# Nanobody design against a Chryseobacterium tetratricopeptide repeat protein

The target is a tetratricopeptide repeat protein from an unclassified Chryseobacterium, possibly just one domain of it: MGRIYFEQLKNYELAKQYFDEAMLCDITNINIPQFYIGCLIANEDFTEAEKLIKYTLKMKGIDKSNIWFYRSLLSEKRGSYMNALKFLKHAEKYCFNSHSLDIVKNRKKFVKSKINKKSKEKRQAI

The starting nanobody, numbered sequentially rather than by an antibody scheme: QVQLVESGGGLVQPGRSLRLSCAASGYSLDYLPMAWYRQAPGKQRELVASIAFYGSTNYADSVKGRFTISRDNGKNTVYLQMNSLKPEDTAVYYCNVPNTDYWGQGTQVTVSS

Co-folded model of the target and the binder:
């Protein structure tokens, strides 16, 4: 928590400065919010991550598959595996290449296994 | 339909203050930078101040220390506080989303006796 948390917080403040400077130059640059969403999720600022994800999905030319994938990771970290699976299905719909598709499909399998394990635990606990 | 509306201009004496407001409607200013420009008759439009979403600011040298840009994201509004006004500040002031065609219609500021 000490040194590592402090360095993560420092990097987070630098990410805000980068976001400000980059947006002043070009509000249409799709790479700016994609980078910053990753930083928000990594720093567990889930409320701001959700807001930026919704904003970024409306941008013209955005890689929607990548943004829906980020949204699924956010849902996973918050324990909403059903929502994470829903968002991965959206990410799959927007995939342009086999590499990205494989990544999404593998993550779907992982999330499905989490859902199934949770269902089995509920049935056995009764 | 983005609409930026400036207000707060007027005629004032040298050394006085004005506060300009730029309200956005039909569009959120969330995550967007905002800027104030001004244009005097017969001159090119010039940047006065800019502000980013997280608060980074820039000012023209001619207004540093006298003008302050600020934003209230809850009101979807950007402000320009103009202190110690000089006749050279006389211009139409416009708000703008930097590097876009989104401009307000402008508000006249006249500094004269």

All structures and outcomes here are computed predictions, not measurements.

## The loops around the target's Asp20 and Leu24

The first variant changes the binder's proline 33 to aspartate and phenylalanine 53 to tyrosine. Predicted affinity is far lower than for the starting design, and no reliable pose emerges. Pro33, in CDR1, had rested on the target's Met23, Leu24 and Ile27, while Phe53, in CDR2, only grazed Asp20. A charge probably suits that hydrophobic patch poorly, though either mutation could be responsible.

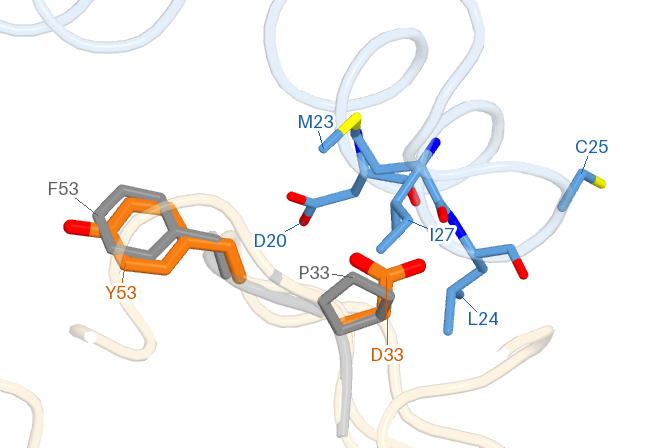
Proline 33 to aspartate and phenylalanine 53 to tyrosine near the target's Asp20, Met23, Leu24 and Ile27, with old side chains gray, new ones orange and target residues blue. These views use one predicted model apiece and draw its polar contacts as dashes; the text follows the consensus of the predictions, so the two can differ.

Alanine 52 to glycine with proline 98 to tyrosine is expected to give a stronger binder. Gly52 largely gives up alanine's packing on the target's Asp20 and Leu24. In CDR3, however, where Pro98 scarcely reached Leu24, Tyr98 packs on Leu24 and Ile27 and hydrogen-bonds to the Leu24 backbone, while its own backbone bonds to Tyr55. Better coverage of the hydrophobic patch may explain the gain. This variant becomes the current lead.

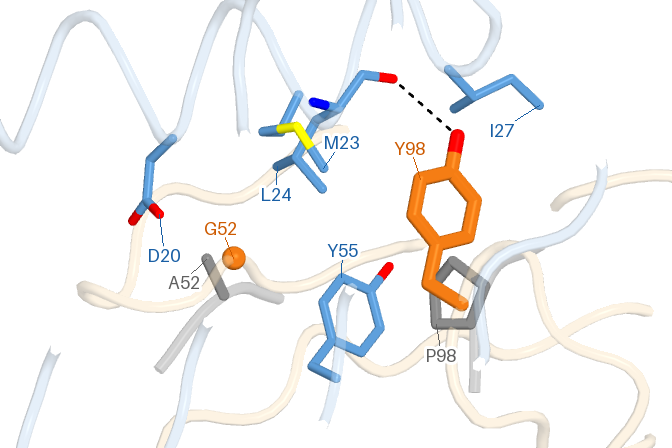
Alanine 52 to glycine and proline 98 to tyrosine, with the target's Asp20, Leu24, Ile27 and Tyr55.

Changing tyrosine 54 to serine and serine 56 to valine leaves predicted affinity about level, so the current lead stays. Tyr54 had packed on the target's Lys16, Phe19, Asp20, Tyr36 and Glu48. Ser54 contacts only Asp20, but supplies the side-chain hydrogen bond that Ser56 used to make there. Val56 packs on Gln17, Asp20 and Glu21, and the binder's Phe53 now reaches Tyr36. These replacements plausibly offset the missing ring.

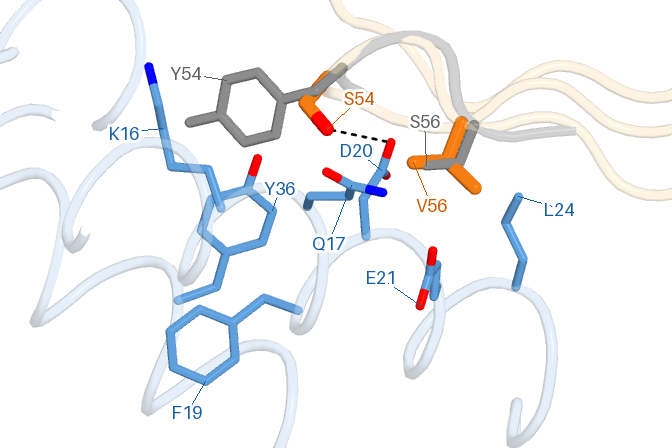
Tyrosine 54 to serine and serine 56 to valine, with the target's Lys16, Gln17, Phe19, Asp20 and Tyr36.

Tyrosine 98 to tryptophan with aspartate 101 to glutamate is predicted to destabilize the complex and is dropped. Trp98 still engages the target's Leu24 but loses Ile27 and Tyr55, so a larger ring buys no extra contact. Glu101 loses aspartate's faint touch on Lys60, and the binder's Tyr54 no longer hydrogen-bonds to Glu48.

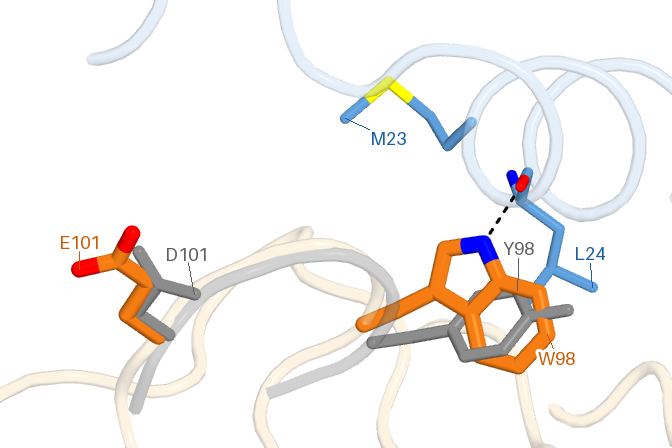
Tyrosine 98 to tryptophan and aspartate 101 to glutamate, with the target's Met23 and Leu24.

## CDR1 and CDR2 across the target's helices

Tyrosine 31 to phenylalanine with serine 50 to asparagine brings a predicted gain. In the current lead, Tyr31 packs only on the target's Lys51, whereas Phe31 also reaches Phe19 and Leu52. Without a hydroxyl, the ring may settle more easily among these nonpolar side chains. Asn50 also packs on Leu24, which serine only brushed, so either mutation may contribute. Both are carried forward as the current lead.

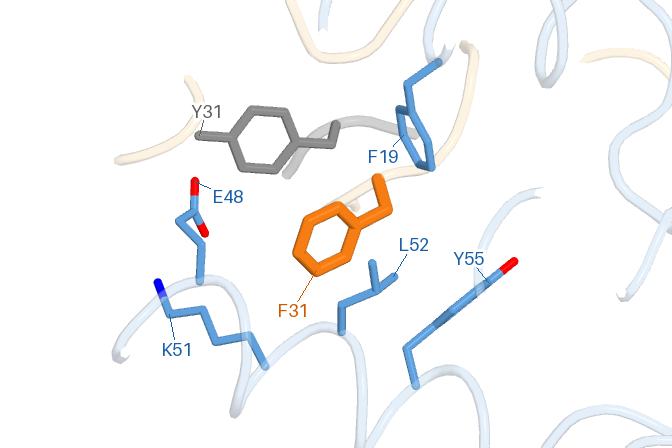
Tyrosine 31 to phenylalanine, with the target's Phe19, Lys51 and Leu52.

With phenylalanine 31 to proline and tyrosine 54 to aspartate, the variant is expected to be a much weaker binder, and it has no dependable pose. The rings that flanked the target's Phe19 are both gone, and Asp54 would put negative charge beside the target's Asp20.

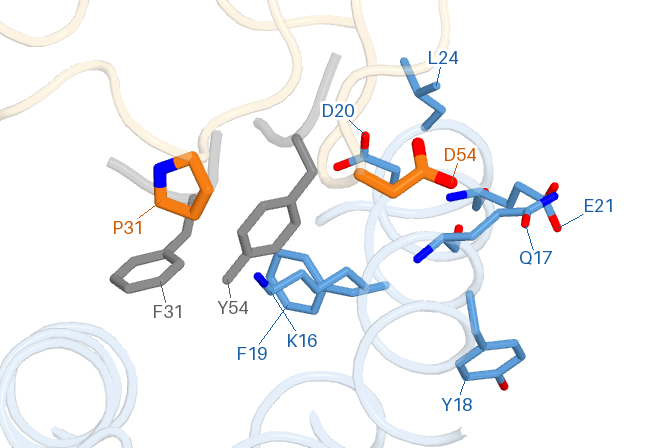
Phenylalanine 31 to proline and tyrosine 54 to aspartate, with the target's Lys16, Phe19 and Asp20.

Tyrosine 54 to arginine with asparagine 99 to aspartate gives a large predicted loss, and the binder cannot be placed with confidence. Arginine might pair with the target's Asp20, but would also lie near Lys16. Asp99 adds charge where asparagine skimmed Leu24, Cys25 and Ile27. Without a pose, both explanations remain guesses.

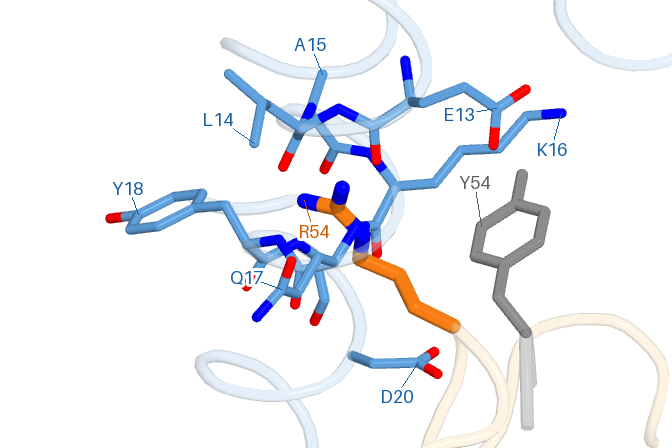
Tyrosine 54 to arginine, with the target's Lys16, Phe19 and Asp20.

Next come leucine 32 to alanine and proline 33 to threonine, which are predicted to destabilize the complex greatly. Ala32 keeps the target's Tyr55 but loses Ile27. Thr33 keeps Leu24 but loses Met23 and Ile27, and the binder's Thr100 also leaves Ile27. New hydrogen bonds from Thr33 and Asn50 apparently cannot repay the lost hydrophobic packing.

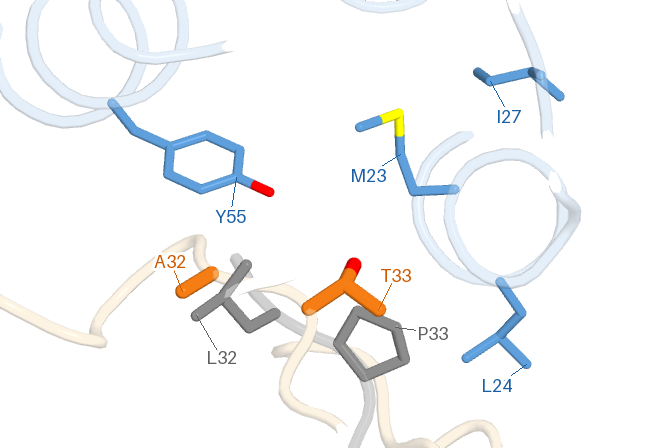
Leucine 32 to alanine and proline 33 to threonine, with the target's Met23, Leu24, Ile27 and Tyr55.

Phenylalanine 31 to tyrosine with leucine 32 to tryptophan makes little predicted difference, and the current lead is retained. The pose shifts: Tyr31 holds only the target's Lys51, and Pro33 leaves the Met23 patch for Tyr55. Trp32 gives up leucine's contact with Ile27 but lies against Lys54, Tyr55 and Lys58. A broad ring packs well on lysine's aliphatic stem, which may compensate.

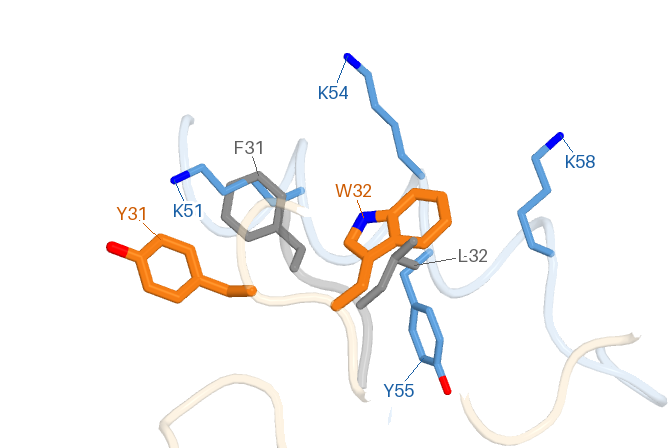
Phenylalanine 31 to tyrosine and leucine 32 to tryptophan, with the target's Lys51, Lys54, Tyr55 and Lys58.

When phenylalanine 31 to tyrosine is paired with tyrosine 98 to arginine, predicted affinity is lower. Tyr31 again misses the target's Phe19 and Leu52. Arg98 trades packing on Leu24 for a hydrogen bond to its backbone and contacts with Ile27 and Tyr55. The pose shifts and Pro33 loses Met23 and Leu24, this time with no Trp32 to make up for it.

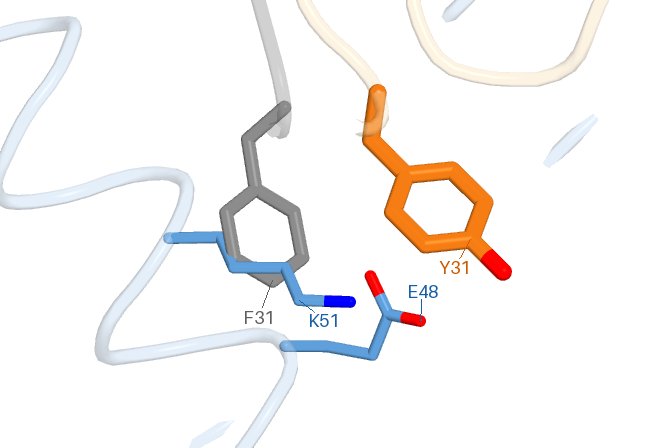
Phenylalanine 31 to tyrosine, with the target's Glu48 and Lys51.

## CDR2 and its neighbors near the target's Phe19

Phenylalanine 53 to alanine with serine 56 to glycine is expected to weaken binding sharply. Both positions keep their backbone hydrogen bonds to the target's Asp20, but serine's side-chain bond and packing disappear. The binder moves, taking Phe31 off Phe19 and Pro33 off Leu24 and Ile27. Backbone bonds alone seem insufficient to hold it in place.

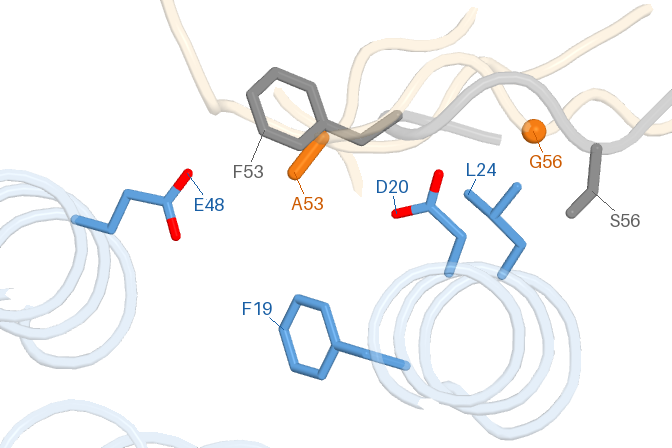
Phenylalanine 53 to alanine and serine 56 to glycine, with the target's Phe19, Asp20 and Leu24.

A steep predicted loss follows phenylalanine 31 to alanine with phenylalanine 53 to tyrosine. Ala31 has no lasting target contact. Tyr53 takes over the target's Phe19 and Leu52 and hydrogen-bonds to Glu48, but in the shifted pose Pro33 abandons Met23, Leu24 and Ile27. Covering the same surface from another loop appears to be a poor substitute.

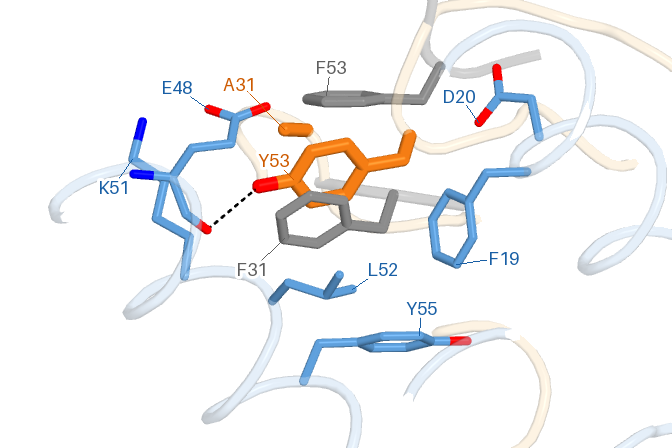
Phenylalanine 31 to alanine and phenylalanine 53 to tyrosine, with the target's Phe19, Glu48 and Leu52.

For aspartate 30 to tryptophan with tyrosine 54 to isoleucine, predicted affinity falls a long way, and no credible pose is found. Tryptophan cannot form Asp30's salt bridge with the target's Lys51, and isoleucine cannot make Tyr54's hydrogen bond to Tyr36. Their separate costs are unknown.

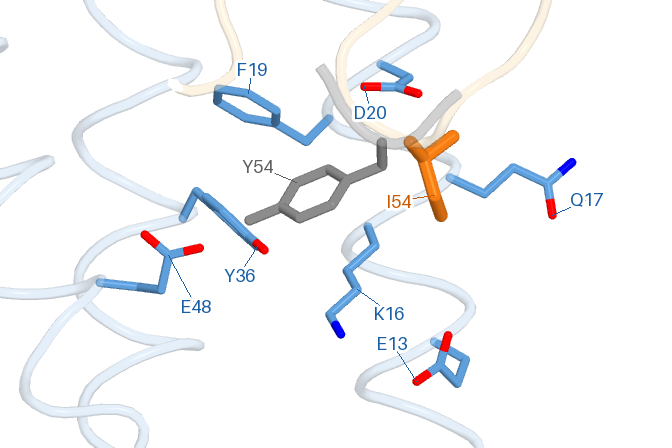
Tyrosine 54 to isoleucine, with the target's Lys16, Phe19, Asp20 and Tyr36.

Tyrosine 54 to tryptophan with valine 97 to glutamate is predicted to be strongly destabilizing. Trp54 keeps the target's Lys16, Phe19 and Asp20 and reaches Leu40 and Glu48, but loses Tyr36. Glu97 loses valine's light touch on Ile27. Meanwhile Phe31 leaves Phe19 and Pro33 leaves Met23 and Leu24, suggesting that the added bulk or charge unsettles CDR1.

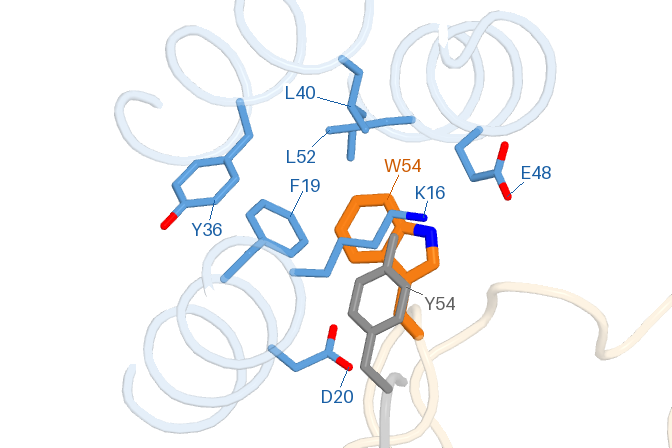
Tyrosine 54 to tryptophan, with the target's Phe19, Tyr36, Leu40 and Glu48.

Glycine 52 to tyrosine with tyrosine 54 to histidine is expected to produce a far weaker binder, with no trustworthy pose. Gly52 sits close to the target's Asp20 and Leu24, where a ring may not fit, and histidine may be too short to bond to Tyr36.

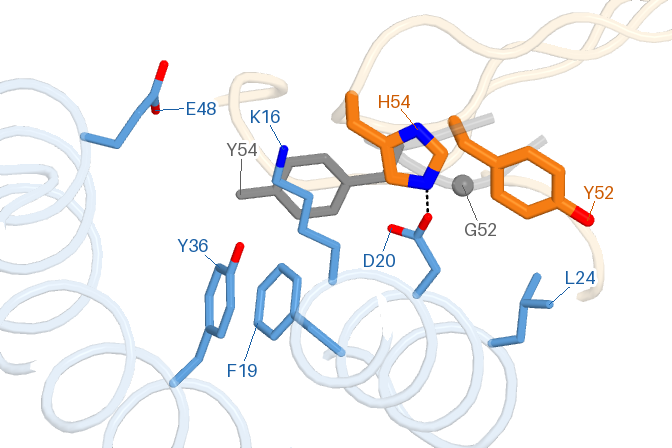
Glycine 52 to tyrosine and tyrosine 54 to histidine, with the target's Asp20, Leu24 and Tyr36.

Isoleucine 51 to leucine with phenylalanine 53 to tyrosine yields a large predicted loss. Leu51, like isoleucine, hardly meets the target's Leu24. Tyr53 keeps the backbone bond to Asp20, adds a hydrogen bond to Glu48 and packs on Lys51. These contacts do not explain the decline.

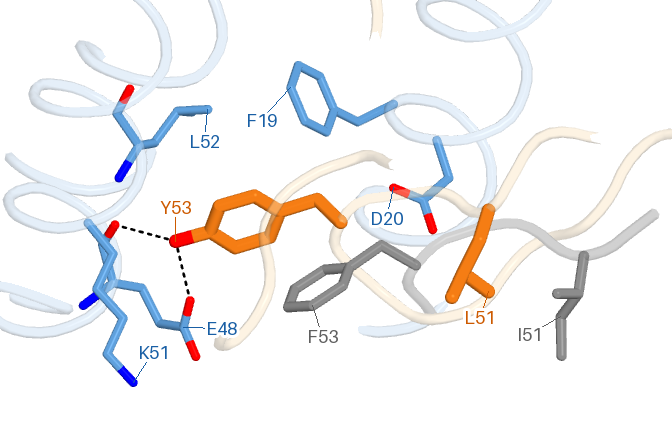
Isoleucine 51 to leucine and phenylalanine 53 to tyrosine, with the target's Asp20, Glu48 and Lys51.

## What the target wants from a binder

The best design carries tyrosine 31 to phenylalanine, serine 50 to asparagine, alanine 52 to glycine and proline 98 to tyrosine. Its predicted affinity is far higher than the starting design's, though its modelled interface is only moderately certain.

Its sequence: QVQLVESGGGLVQPGRSLRLSCAASGYSLDFLPMAWYRQAPGKQRELVANIGFYGSTNYADSVKGRFTISRDNGKNTVYLQMNSLKPEDTAVYYCNVYNTDYWGQGTQVTVSS

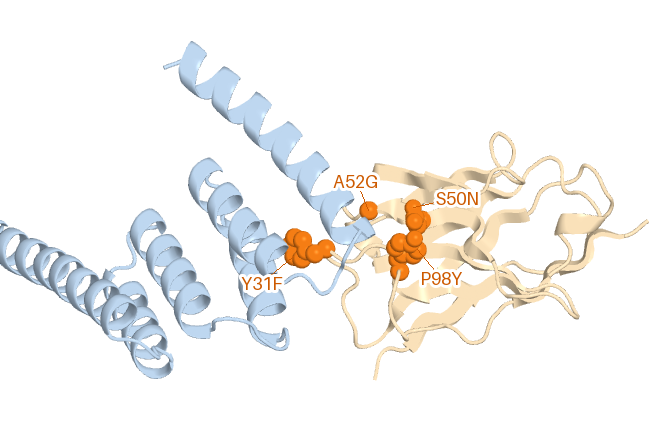
The final complex, with the target pale blue, the binder pale orange and side chains that differ from the start as orange spheres.

The predictions favor covering the target's Met23, Leu24 and Ile27 with the binder's Leu32, Pro33 and Tyr98, supported by Asn50 and Thr100. They also favor a nonpolar ring at binder position 31 against Phe19, Lys51 and Leu52, with Asp30 pairing with Lys51.

Around the target's Asp20, they favor a small residue at binder position 52, backbone hydrogen bonds from positions 53 to 56, and a serine hydroxyl. Tyr54 adds packing and a bond to Tyr36. Ser54 with Val56 is a comparable alternative, as is Tyr31 with Trp32 in CDR1.

The predictions disfavor losing the ring at binder position 31, new charges beside the hydrophobic patch, tyrosine at 53, and the replacements tried at 54 other than serine. Because every mutation came with a partner, these preferences are inferences from pairs.